# Side-chain changes in a nanobody against a RelE/ParE family toxin

A phenylalanine marks this site on a bacterial type II toxin-antitoxin system RelE/ParE family toxin. It lies on a strand whose backbone is open to hydrogen bonding, beside helices bearing both hydrophobic and acidic side chains. The binder is a nanobody (VHH). All structures and binding effects described here are computed, not measured.

Target sequence: MTHTVRFTPEALNQLDELEAHIAGVGSPTVAARYVDSIVDYCENLWTFPHRGTRRDDLRPGLRTLGYRRRVTILFEVSDDTVNIIGVFYGGQDYEAALRDDDE

Starting nanobody: QWQLVESGGGLVQAGGSLRLSCTASGRAARRNTMGWYRQTAGNEREWVAYITSFGDTDYADSVKGRFTISRDNAKNTVYLQMNSLKPEDTAVYYCAAALVVGRSLHNAQLYLSWGQGTPVTVSS

Computed backbone of the complex, before any changes:
């Protein structure tokens, strides 16, 4: 069975923000390549969609996965689709962002 | 999200050709899958074709061999070359975009951004 990998609107906004950040401290070419590498990494999740750490305590079905120790990818698997719901960079507190409504 | 602008629609005789264009604005658009859909009044949107960022294409059976989708990644533009047009091709044509990969990318619900539509009329 082949999984589809889809990015949510929020995840797309986070990728745009990350690209702008890296472009501001470096170059647009470096920024684009870095973001492309994150997207390529996410595409490989359809092969092994049950990787990462389960975080059902934060959101039912949530999994997290690190990329190069600087990026945390938040995703969930539903039927044959991997939904990339968040991309957090560096020291961003993704757990706080997920728990706003519950705390 | 992307802003999508379609162009190239119009009136054409049966057997004729038209070329539709869709330009996506924004830096992230380079990685998107782009699709074309069409709609007649009172009906649901019908998938026509899609093209991935890697250039993989697929077509609805009703247009295979007559329509060709292509892209120019430098311009974030997708083209739909429509040849051998028939009256049943008359519709408003919509461009759609999403960051999605895999197979069977024809489901309209996968697409996040949609253009305003460009009308195509094929007269007999």

Numbering runs sequentially along each chain and follows no antibody scheme. At the start, the nanobody's CDR3 residues L99 and V101 pair backbone to backbone with target F7 and V5, while R30 and R31 in CDR1 form salt bridges with the helices. Each candidate makes one change to the parent, the best design so far.

## R30->S

Q: Is the R30->S candidate predicted to be a poorer binder than the parent?

A: Yes, a poorer one. In the parent, R30 forms salt bridges with target E19 and D36 and rests against A32. With serine, the nanobody has no reliable modelled placement, perhaps because so short a side chain cannot reach the acids. R30 stays.

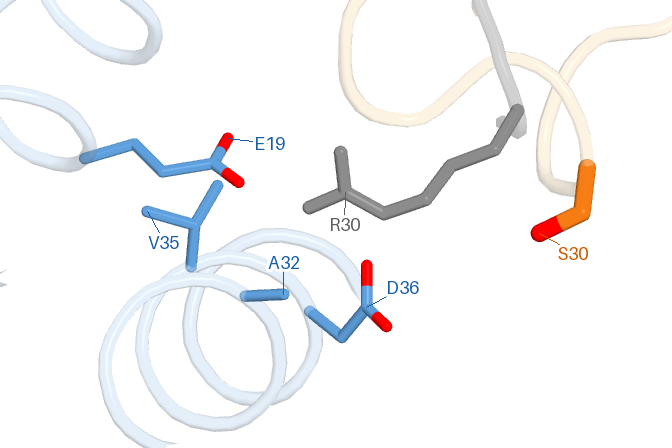
R30->S, with the old side chain gray, the new one orange, and target E19, A32, V35 and D36 blue. Dashes in these pictures mark polar contacts in a single prediction; only those that persist from model to model count as bonds in the text.

## R30->I

Q: For predicted binding, is R30->I an upgrade or a downgrade?

A: A large downgrade. The arginine's salt bridges give way to an uncertain binding arrangement. Isoleucine's branched hydrocarbon cannot donate a hydrogen bond, which probably suits this acidic patch badly. The parent stands.

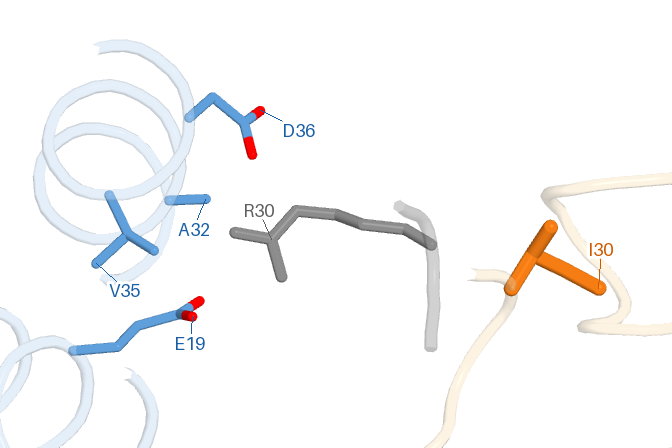
R30->I laid onto the parent's pose, near target E19, A32 and D36.

## L112->R

Q: Would L112->R be expected to bind less well than the parent?

A: Yes, far less well. L112 in CDR3 lies against target P9, whereas the arginine candidate cannot be placed with confidence. A long, charged side chain may be hard to accommodate beside the proline ring. The change is dropped.

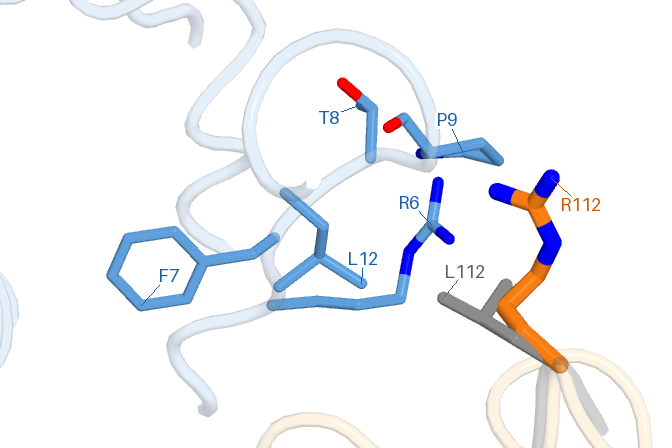
L112->R laid onto the parent's pose, near target R6, P9 and L12.

## R103->S

Q: Does R103->S make a poorer predicted binder than the parent?

A: No, an equivalent one. R103 in CDR3 only grazes target T2 and T4, and serine brushes those residues and H3 just as lightly. Neither side chain seems to contribute much in this parent, which is kept.

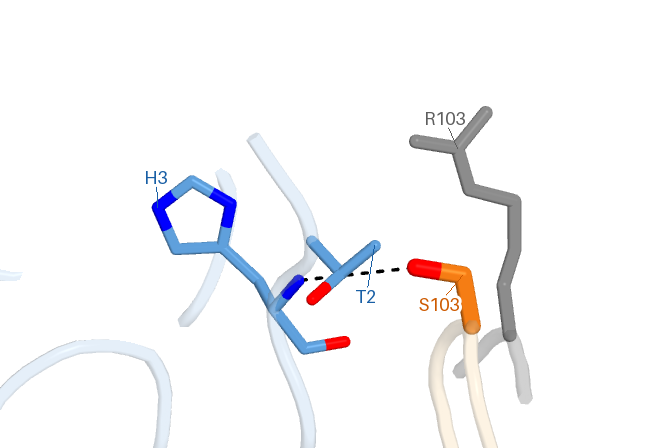
R103->S beside target T2 and H3.

## F54->N

Q: Is F54->N an upgrade or a downgrade in computed binding?

A: An upgrade. F54 in CDR2 makes only glancing contact with target E43, and asparagine has no lasting contact at all, so the contacts do not explain the gain. This candidate becomes the parent.

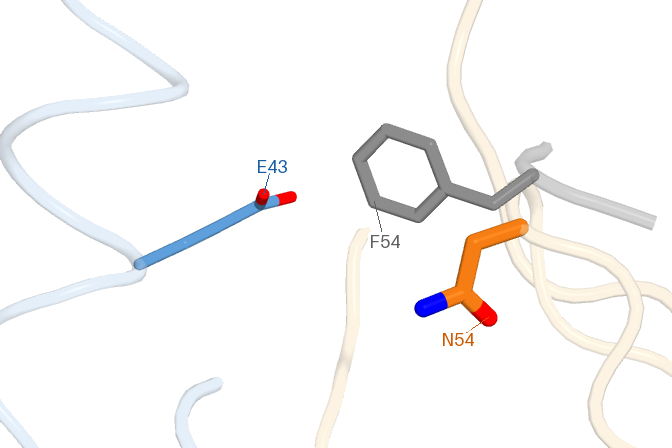
F54->N near target E43.

## L112->N

Q: Would L112->N bind less well than the parent, as modelled?

A: No, about as well. Like leucine, asparagine sits against target P9, and it adds a hydrogen bond to the backbone of F7. That bond may offset the loss of hydrophobic surface. The parent is unchanged.

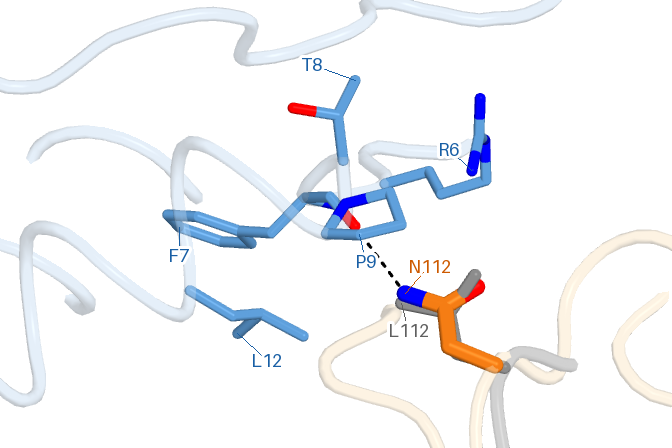
L112->N beside target F7, P9 and L12.

## L112->F

Q: Is L112->F predicted to give a poorer binder than the parent?

A: No, a better one. Where leucine touches only target P9, phenylalanine spans P9 and L12, suggesting that its broad ring covers this hydrophobic patch more fully. Elsewhere, binder Q1 and L110 gain backbone hydrogen bonds to target N13 and R6, respectively. F112 is carried forward with N54.

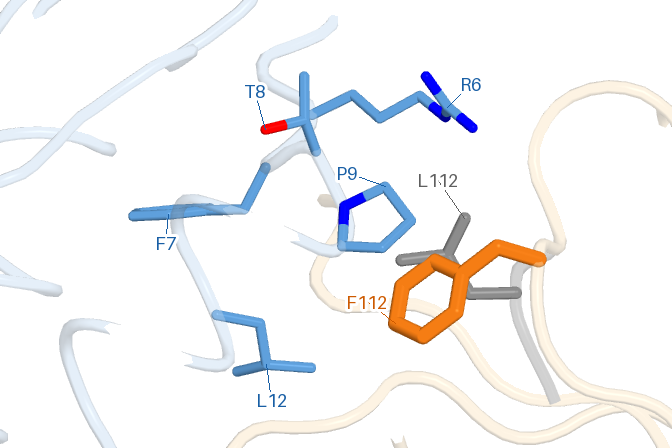
L112->F beside target R6, P9 and L12.

## A28->V

Q: For modelled binding, is A28->V an upgrade or a downgrade?

A: An upgrade. A28 in CDR1 meets target D16 through a backbone hydrogen bond. Valine instead nestles among target L12, L15, D16 and V35, and its extra methyl groups probably fill a largely hydrophobic space that alanine leaves open. V28 joins the parent.

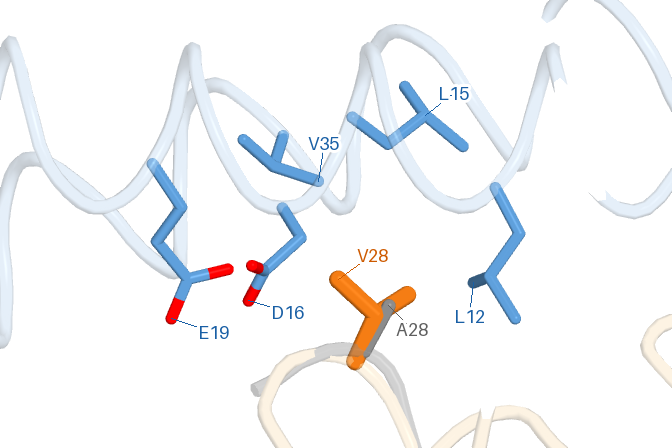
A28->V among target L12, L15, D16 and V35.

## R30->H

Q: Would R30->H be expected to bind less well than the parent?

A: No, about as well. In this parent, R30 has salt bridges to target E19 and D36, touches A32 and bonds to its backbone. Histidine only lies against D36 and hydrogen-bonds to it, and binder V28 loses contact with target L15. A well-placed bond to D36 may therefore be enough here. The parent keeps R30.

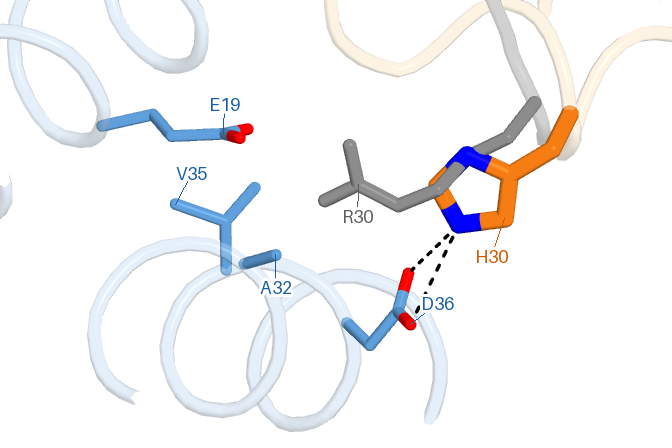
R30->H beside target E19, A32 and D36.

## V100->W

Q: Is the V100->W candidate a poorer predicted binder than the parent?

A: Yes, much poorer. V100 in CDR3 leans on target R6. Tryptophan reaches T4 as well, but binder Q1 and R27 lose touch with target P9 and A20, and binder R103 loses its backbone hydrogen bond to T4. The bulky ring may shift the whole nanobody. V100 stays.

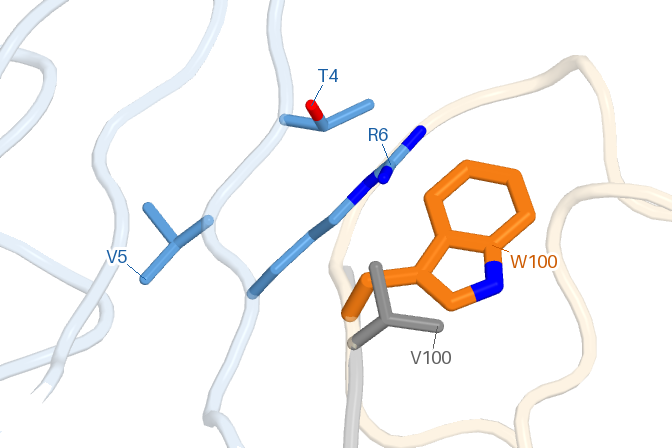
V100->W beside target T4, V5 and R6.

## R30->V

Q: Is R30->V an upgrade or a downgrade for predicted binding?

A: A steep downgrade. Arginine engages target E19, A32 and D36, while the valine candidate yields no trustworthy placement. Like isoleucine, valine has no polar group to offer the acids, a likely reason for the result. It is set aside.

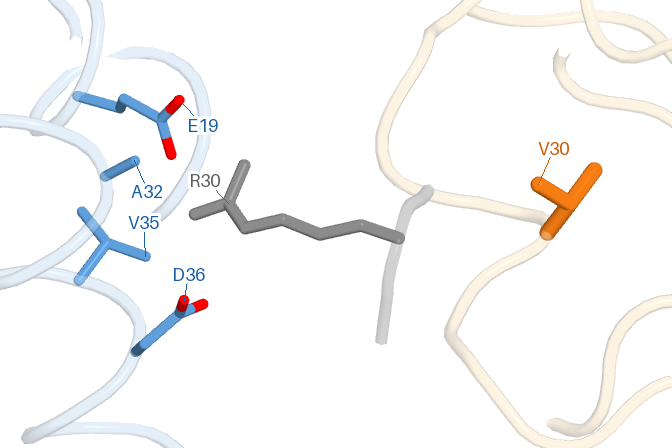
R30->V laid onto the parent's pose, near target E19, A32 and D36.

## G102->M

Q: Would G102->M bind less well than the parent in the prediction?

A: Yes, far less well. G102 in CDR3 skims target M1, H3 and T4. Methionine settles against T4, but binder R103 loses its backbone bond to that residue, and binder Q1 leaves target P9. Glycine's small size or flexibility may let the loop lie close to the strand. G102 is retained.

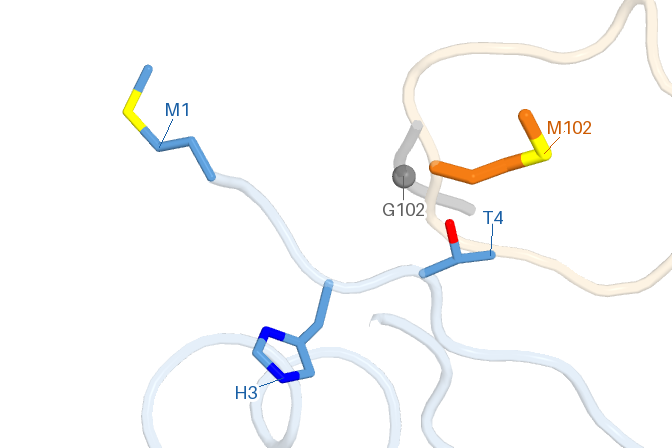
G102->M beside target M1, H3 and T4.

## L99->F

Q: Is L99->F computed to be a poorer binder than the parent?

A: Yes, by a wide margin. L99 in CDR3 rests against target F7 and pairs with its backbone. Phenylalanine keeps these contacts and adds target L12 and V39, while binder V101 gains contact with target V5. The contacts do not explain the drop, though the ring may crowd the site. L99 stays.

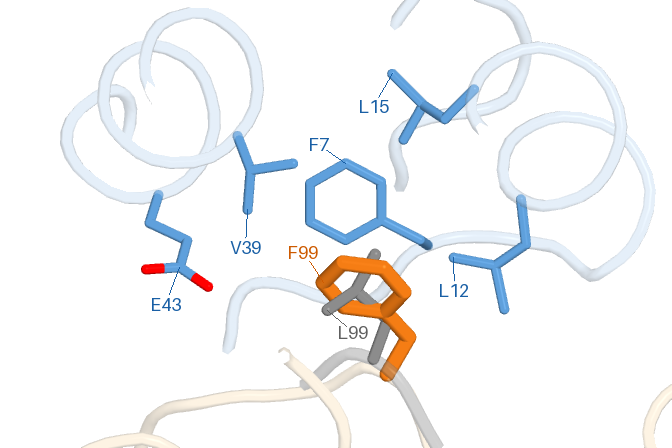
L99->F among target F7, L12 and V39.

## L99->K

Q: For expected binding, is L99->K an upgrade or a downgrade?

A: A large downgrade. Lysine preserves leucine's contacts with target F7, reaches L12 and forms a salt bridge with E43. However, binder Q1 parts from target P9, and binder R103 loses its backbone bond to target T4. Fitting a longer, charged chain among hydrophobic residues may cost more than the salt bridge returns. The parent stands.

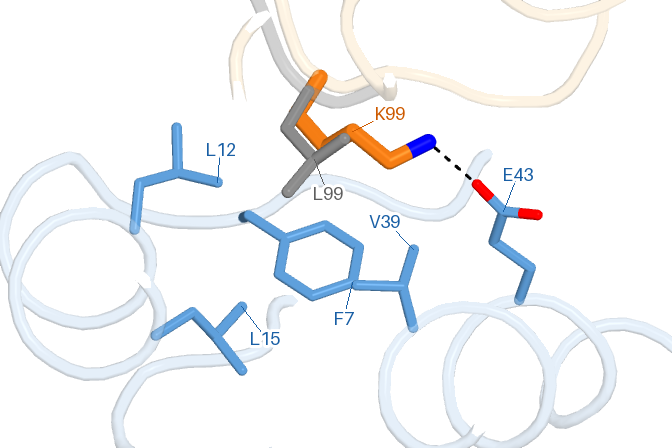
L99->K among target F7, L12 and E43.

## R30->K

Q: Would R30->K be predicted to bind less well than the parent?

A: Yes, much less well. Lysine keeps the positive charge but holds none of arginine's contacts steadily. Binder V101 gains contact with target V5, yet binder Q1, V28 and R31 lose their links to target P9, L15 and the D36 backbone, respectively. Charge alone seems insufficient without suitable hydrogen-bonding geometry. R30 remains.

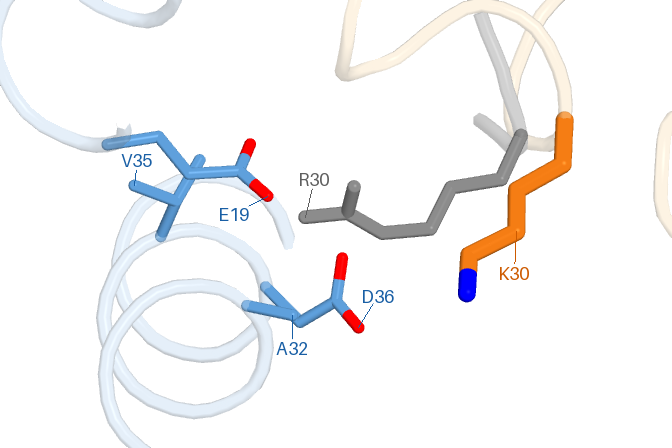
R30->K near target E19, A32 and D36.

## R30->N

Q: Does R30->N make a poorer modelled binder than the parent?

A: Yes, a far poorer one. Arginine's contacts with target E19, A32 and D36 vanish, asparagine finds no stable partner, and the rest of the interface shifts as it does with lysine. Asparagine can donate hydrogen bonds, but apparently cannot place one as arginine or histidine does. The change is dropped.

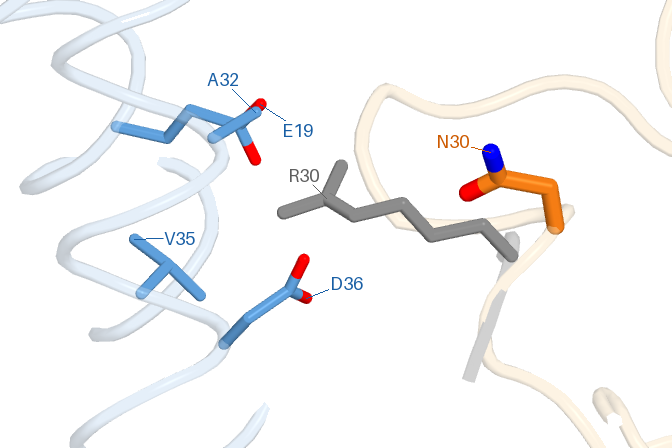
R30->N near target E19, A32 and D36.

## L99->Y

Q: Is L99->Y an upgrade or a downgrade in predicted binding?

A: A large downgrade. Tyrosine retains leucine's contacts with target F7, touches L12, V39 and E43, and hydrogen-bonds to E43. Binder Q1 loses target P9, and binder R103 its backbone bond to target T4. Together with phenylalanine and lysine, this suggests little room for anything longer than leucine. L99 is kept.

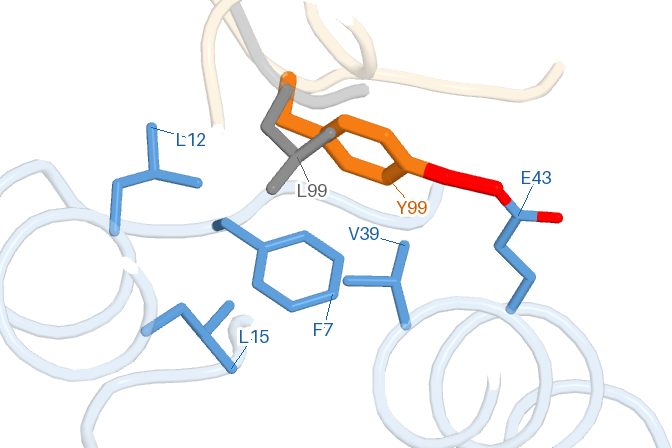
L99->Y among target F7, L12, V39 and E43.

## F54->N + L112->F + A28->V

The best design in the series carries these changes and is predicted to bind far better than the start, with a confidently modelled interface.

Final nanobody: QWQLVESGGGLVQAGGSLRLSCTASGRVARRNTMGWYRQTAGNEREWVAYITSNGDTDYADSVKGRFTISRDNAKNTVYLQMNSLKPEDTAVYYCAAALVVGRSLHNAQLYFSWGQGTPVTVSS

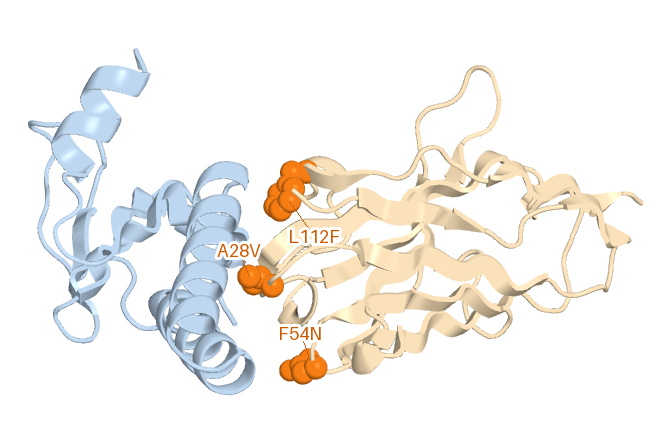
The whole final complex, with the target pale blue, the binder pale orange, and the side chains from F54->N + L112->F + A28->V as orange spheres.

## What this target wants from a binder

Along the target's strand, the predictions favor a close-fitting CDR3, with binder L99 and V101 pairing with the backbones of target F7 and V5. Leucine at 99, valine at 100 and glycine at 102 each fare far better than the larger replacements tried, even when those touch more of the target.

On the helices, the predictions favor hydrophobic cover: valine at binder position 28 against target L12, L15 and V35, and phenylalanine at 112 across target P9 and L12. Arginine at 112 is strongly disfavored. At the margin, asparagine is preferred to phenylalanine at binder position 54, for reasons the contacts leave open.

Facing the acids, binder position 30 appears to need a side chain that bonds to target D36. Arginine serves and histidine does about as well, while the predictions argue against serine, isoleucine, valine, lysine and asparagine. Binder R27 also forms a modelled salt bridge with target D16, as binder R31 does with D36, D40 and E43, although no candidate tests either position.